The target was a DUF4180 domain-containing protein from Maritalea. Its site was a largely helical surface formed by two stretches of the chain, mixing acidic and hydrophobic side chains.

Target sequence: MTASDQIYAVPADHPPMAKVGDFMDHIGNAGYEGKTILVLPKSAIDPTFFDLRSGLAGEVTQKLVNYHLKCAIIGDFEAEIKQSNALRDYIYECNRGDYIQFVAHEDEIKL

The starting binder, a 113-residue nanobody: EVQLVESGGGVVQPGGSLRLSCVASRIISSLGGMAWYRQTPGNQRDWLATIIRLGSKDYADSVKGRFTVSRDNAKNTVYLQMNSLRPEDTALYYCRDILLGYWGQGTLVTVSS

Numbering runs sequentially along each chain, without an antibody scheme. All structures and outcomes here were predicted, and none was measured.

Initially, the binder's CDR2 lay against the target helix bearing Asp89, Tyr90 and Glu93, while CDR3 reached from that helix to target Gly55, Gly58 and Gln62.

## Step 1: Leu100

All told, the variant with phenylalanine in place of CDR3's Leu100 was predicted to bind more weakly. The ring kept leucine's contact with target Tyr99 and added Thr61 and Val65. However, binder Leu99 left target Glu93, and binder Arg96 traded its hydrogen bond to target Gly55 for a salt bridge with Glu59. Accommodating the ring may have cost more than it returned.

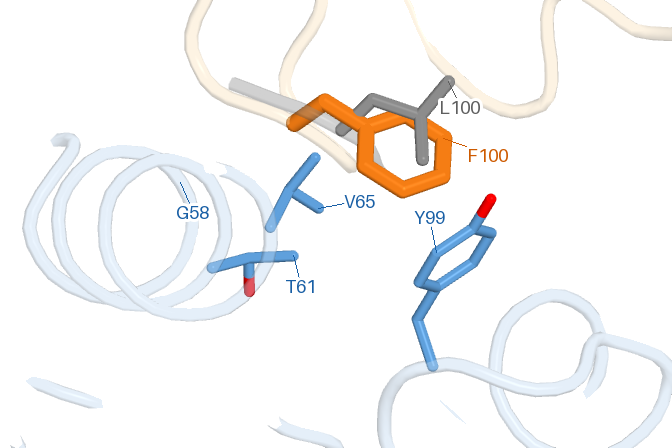
Phenylalanine (orange) in place of Leu100 (gray), with target Thr61, Val65 and Tyr99 (blue). Here and below, any dashes link polar atoms that lie close in one sampled model; the text follows the consensus of the predictions, so the two can differ.

## Step 2: Arg96, Leu100, Gly101

CDR3 received leucine in place of Arg96, arginine in place of Leu100 and aspartate in place of Gly101. Relative to the parent sequence, this probably bound far worse. No reliable pose emerged. Losing arginine's hydrogen bond to target Gly55 or leucine's packing against target Tyr99 could have contributed.

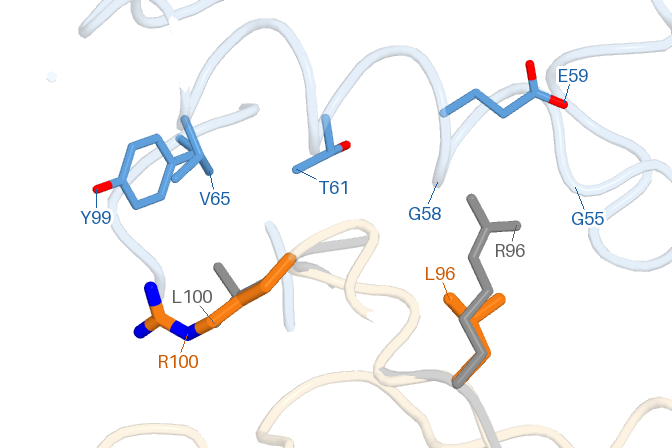
Arginine in place of Leu100 and leucine in place of Arg96, overlaid on the parent pose near target Gly55, Glu59 and Tyr99.

## Step 3: Gly32, Ser56, Leu100

With alanine in place of Gly32 (CDR1), asparagine in place of Ser56 (CDR2) and methionine in place of Leu100 (CDR3), predicted engagement waned sharply. The binder could not be placed confidently. Serine's hydrogen bonds to target Asn85 and Asp89 made its replacement a suspect, though the mutations were not separated.

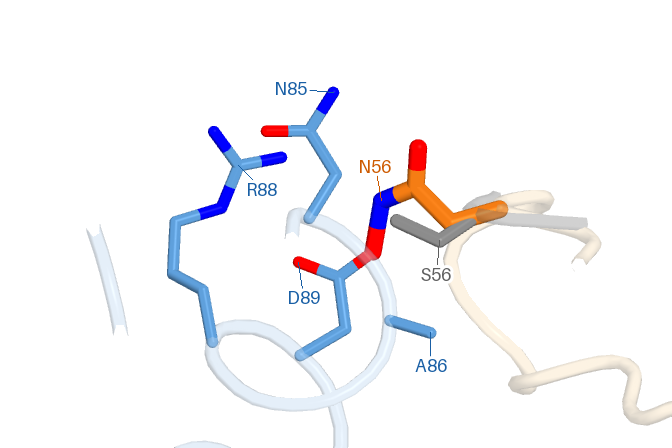
Asparagine in place of Ser56, beside target Asn85, Ala86 and Asp89.

## Step 4: Tyr102

Per the model, glutamate in place of CDR3's Tyr102 probably left affinity about the same. Packing against target Gln62 disappeared, as did binder Arg96's hydrogen bond to target Gly55, suggesting that neither was essential. The parent sequence stayed.

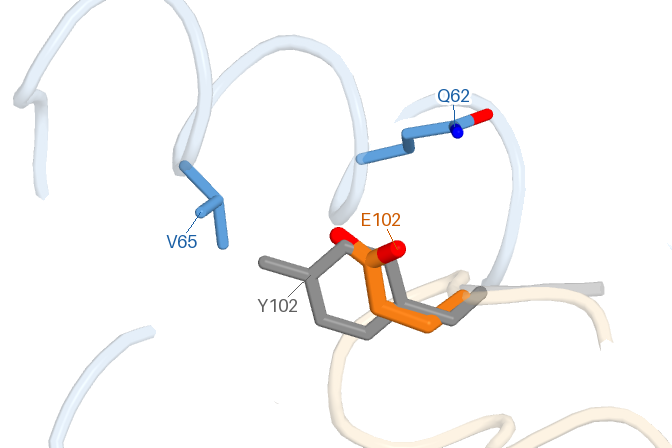
Glutamate in place of Tyr102, near target Gln62 and Val65.

## Step 5: Arg53, Arg96, Ile98

Given lysine in place of CDR2's Arg53, plus glutamine in place of Arg96 and phenylalanine in place of Ile98 in CDR3, the variant was expected to fall short of the parent sequence. Lysine still touched target Glu93 but lacked the salt bridge, and glutamine only grazed target Gly55. Phenylalanine kept target Tyr90 and added Leu52, perhaps too little to offset the polar losses.

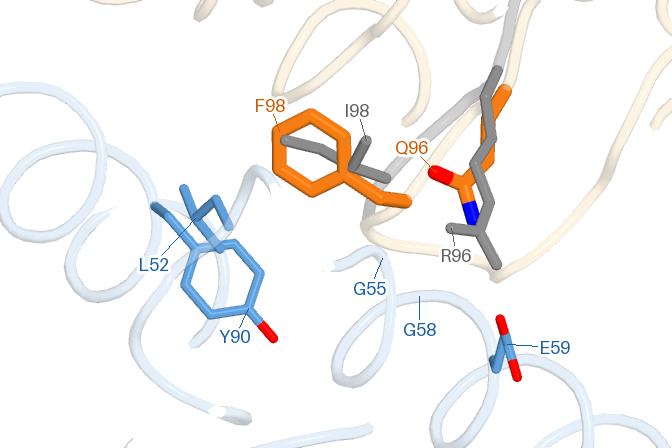
Phenylalanine in place of Ile98 and glutamine in place of Arg96, with target Leu52, Gly55 and Tyr90.

## Step 6: Asp58

With serine in place of CDR2's Asp58, one would have expected much weaker binding than the parent's. There was no dependable pose. Aspartate had only brushed target Ala86, so the contacts did not explain the loss.

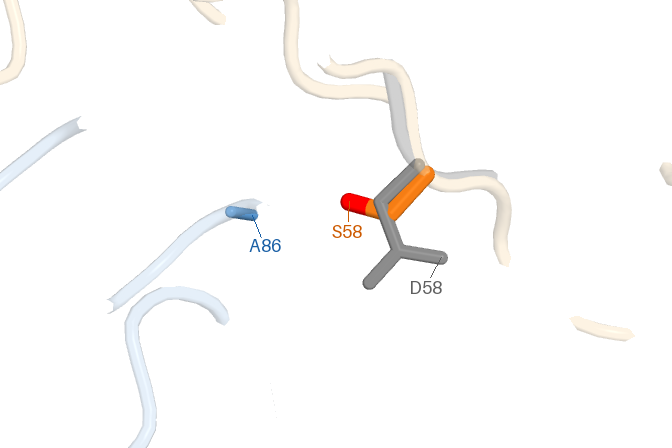
Serine in place of Asp58, near target Ala86.

## Step 7: Leu54, Ile98, Gly101

This step put valine in place of Leu54 in CDR2, with phenylalanine in place of Ile98 and leucine in place of Gly101 in CDR3. Overall, predicted binding was far weaker. The pose was uncertain. Valine may have been too short to copy leucine's packing against target Asp89 and Tyr92, or CDR3 may have become crowded.

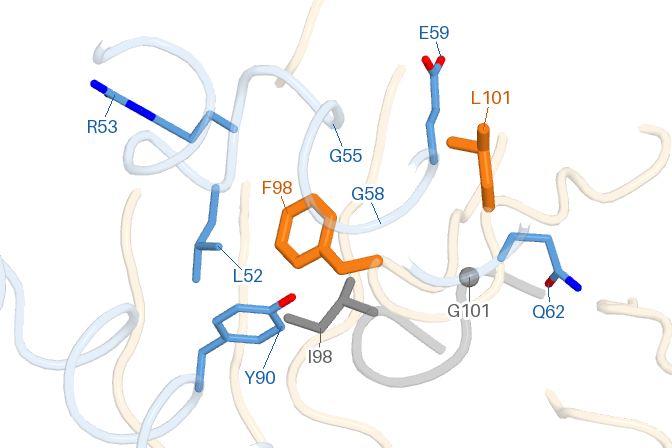
Phenylalanine in place of Ile98 and leucine in place of Gly101, with target Leu52, Gly58, Gln62 and Tyr90.

## Step 8: Ser56

Relative to the parent sequence, glycine in place of CDR2's Ser56 was predicted to bind far worse. No convincing complex formed. Serine had nestled against target Asn85, Ala86 and Asp89, hydrogen-bonding through both side chain and backbone. Glycine removes the hydroxyl and loosens the backbone, and either could have undone that anchor.

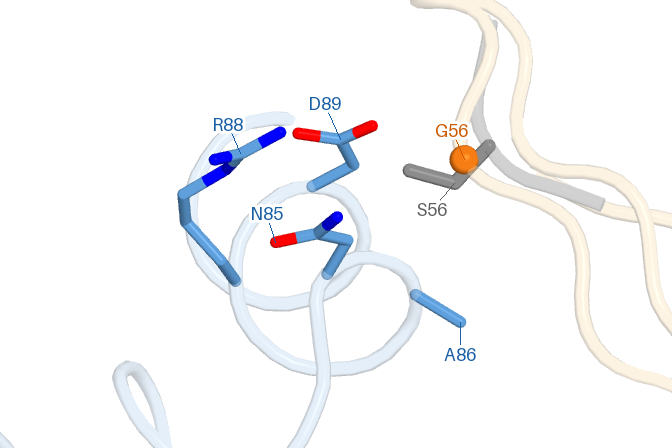
Glycine in place of Ser56, beside target Asn85, Ala86 and Asp89.

## Step 9: Arg53, Arg96, Ile98

With glycine in place of CDR2's Arg53, plus lysine in place of Arg96 and tyrosine in place of Ile98 in CDR3, modelled engagement fell steeply. Glycine could not supply the salt bridge to target Glu93, but without a trustworthy pose or separate variants the cause remained open.

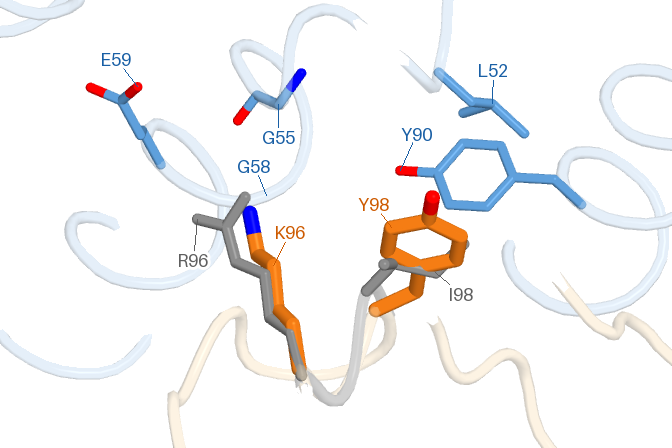
Tyrosine in place of Ile98 and lysine in place of Arg96, overlaid on the parent pose near target Leu52, Glu59 and Tyr90.

## Step 10: Gly101

According to the model, aspartate in place of CDR3's Gly101 probably lowered affinity. Glycine had hardly met the target, whereas aspartate pressed against target Gly58 and Glu59. That brought two negative charges together, making repulsion a likely cause, and one that may also have burdened step 2.

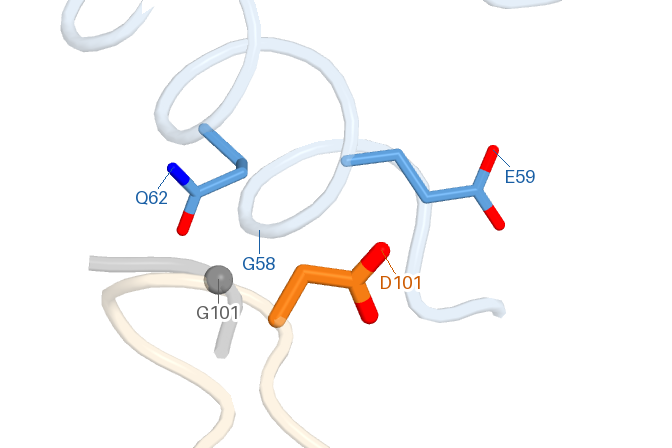
Aspartate in place of Gly101, with target Gly58, Glu59 and Gln62.

## Step 11: Leu54, Ile98, Leu99

Given isoleucine in place of CDR2's Leu54, with valine in place of Ile98 and phenylalanine in place of Leu99 in CDR3, binding was expected to fall below the parent's. All three kept their contacts, isoleucine adding target Glu93 and phenylalanine target Cys94. Meanwhile, binder Arg53 stopped packing against Glu93, and binder Arg96 lost its hydrogen bond to target Gly55. No individual mutation could be blamed.

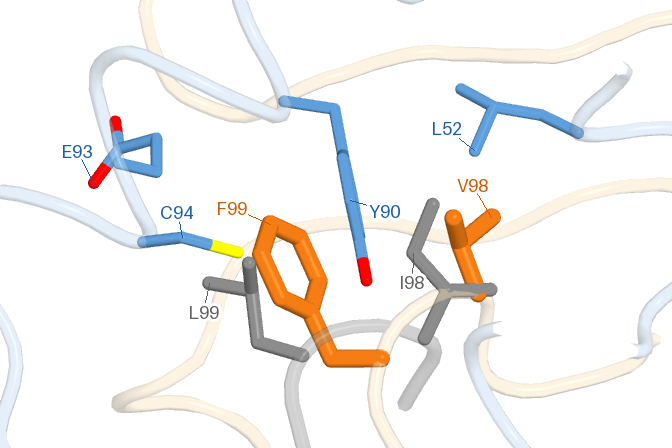
Phenylalanine in place of Leu99 and valine in place of Ile98, with target Tyr90, Glu93 and Cys94.

## Step 12: Gly32, Asp58, Leu99

With lysine in place of Gly32 (CDR1), glutamate in place of Asp58 (CDR2) and phenylalanine in place of Leu99 (CDR3), one would have expected tighter binding, and this became the parent sequence. Glutamate, one methylene longer than aspartate, reached far enough to hydrogen-bond with target Ser84 and the backbone of Ala86. Phenylalanine covered target Cys94 as well as Tyr90 and Glu93, and its backbone bonded to Thr61. Lysine only skimmed the target, and binder Ile98 eased away from Tyr90. The contacts pointed to glutamate and phenylalanine, although neither was tested alone.

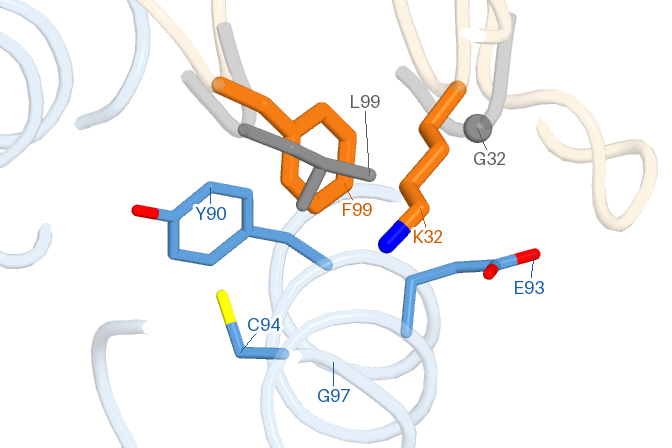
Phenylalanine in place of Leu99 and lysine in place of Gly32, with target Tyr90, Glu93, Cys94 and Gly97.

## Step 13: Gly55, Arg96, Phe99

Next came serine in place of CDR2's Gly55, with asparagine in place of Arg96 and tryptophan in place of Phe99 in CDR3. All told, computed binding was far weaker. Neither serine nor asparagine held a lasting contact, and tryptophan lost target Cys94 and Thr61. Binder Leu54 also left target Asp89 and Tyr92, suggesting that both loops had been unsettled.

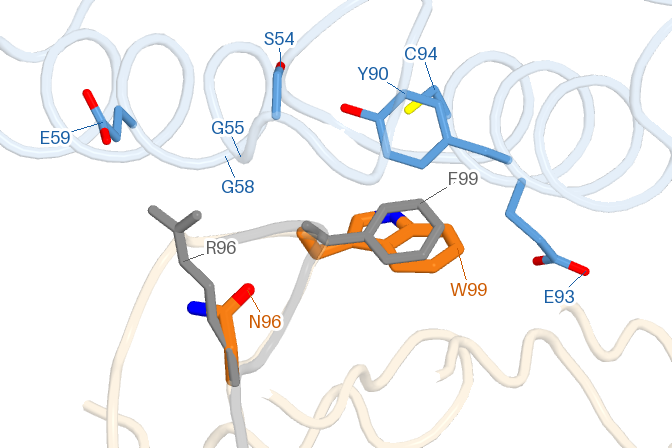
Tryptophan in place of Phe99 and asparagine in place of Arg96, with target Gly55, Tyr90, Glu93 and Cys94.

## Step 14: Gly101

Compared with the parent sequence, tyrosine in place of CDR3's Gly101 was predicted to bind about the same, and it was not kept. The ring lay across target Gly55, Gly58 and Glu59, while binder Phe99 lost its backbone bond to target Thr61. There was apparently room here, implying that aspartate's problem had been charge more than size.

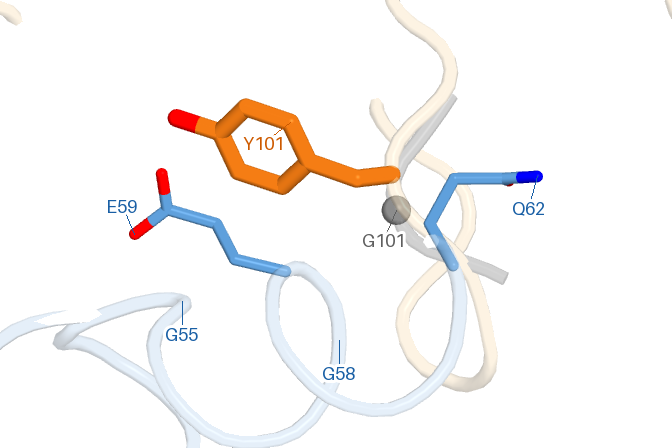
Tyrosine in place of Gly101, with target Gly55, Gly58 and Glu59.

## Step 15: Ile52, Gly55, Ser56

CDR2 took valine in place of Ile52, proline in place of Gly55 and asparagine in place of Ser56, and predicted engagement waned markedly. Valine preserved isoleucine's contacts. Asparagine kept a side-chain hydrogen bond to target Asp89 but lost the backbone one, and binder Leu54 lost target Asp89 and Tyr92, which binder Arg53 now touched. Proline's rigidity or asparagine's bulk may have reshaped the turn.

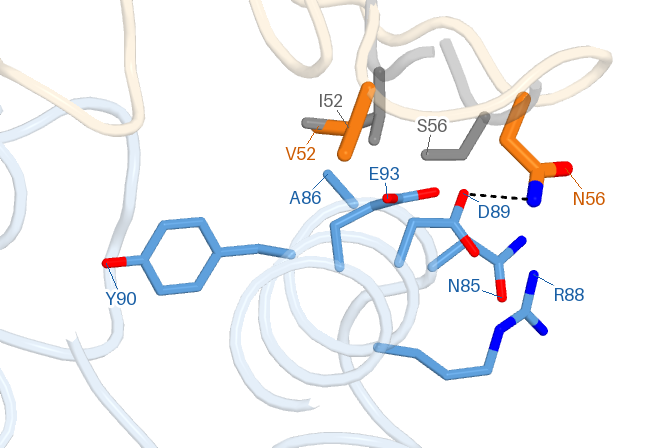
Valine in place of Ile52 and asparagine in place of Ser56, with target Asn85, Ala86 and Asp89.

## Step 16: Ile98

Per the model, valine in place of CDR3's Ile98 probably boosted affinity, and it was kept. Isoleucine had only grazed target Leu52 and Tyr90, whereas valine settled against both, although binder Phe99 lost its bond to target Thr61. The smaller side chain perhaps seated more easily. The same mutation had appeared in step 11, where its companions or the different parent may have masked a benefit.

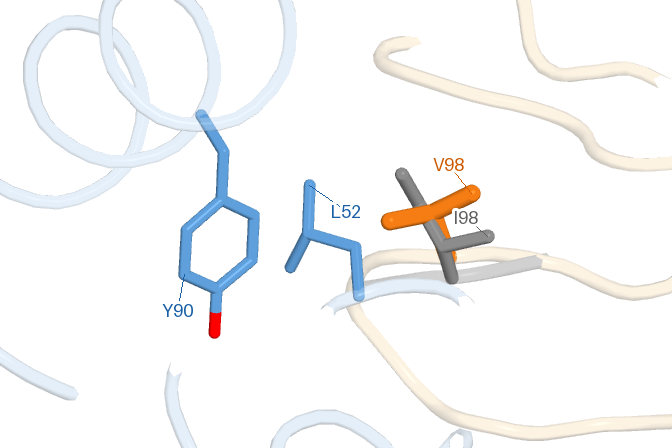
Valine in place of Ile98, with target Leu52 and Tyr90.

## The resulting design

The best design came from step 16 and was predicted to bind far better than the start. It carried lysine in place of Gly32, glutamate in place of Asp58, valine in place of Ile98 and phenylalanine in place of Leu99.

Final sequence: EVQLVESGGGVVQPGGSLRLSCVASRIISSLKGMAWYRQTPGNQRDWLATIIRLGSKEYADSVKGRFTVSRDNAKNTVYLQMNSLRPEDTALYYCRDVFLGYWGQGTLVTVSS

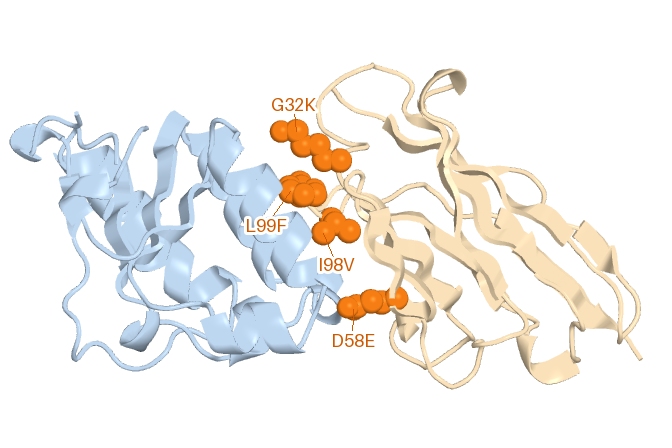
The whole final complex, with the target pale blue, the binder pale orange and the mutated side chains as orange spheres.

In this confidently modelled interface, the binder's framework Tyr37 and Trp47 met target Arg53, while CDR2 and CDR3 did the rest.

In CDR2, the predictions favored serine at 56 to hydrogen-bond with target Asp89, and glutamate at 58 to reach target Ser84 and Ala86. Alongside them were aliphatic side chains at 52 and 54 against the helix, and arginine at 53 paired with target Glu93. In CDR3, they favored compact valine at 98 and phenylalanine at 99 around target Tyr90, with arginine at 96 facing target Glu59. Binder positions 101 and 102 were more forgiving.

The predictions argued against glycine at binder position 56, serine at 58, phenylalanine at 100 and an acid at 101. More tentatively, since these came only in combinations, they disfavored aromatics at 98, tryptophan at 99, and replacing the binder's Arg53, Gly55 or Arg96.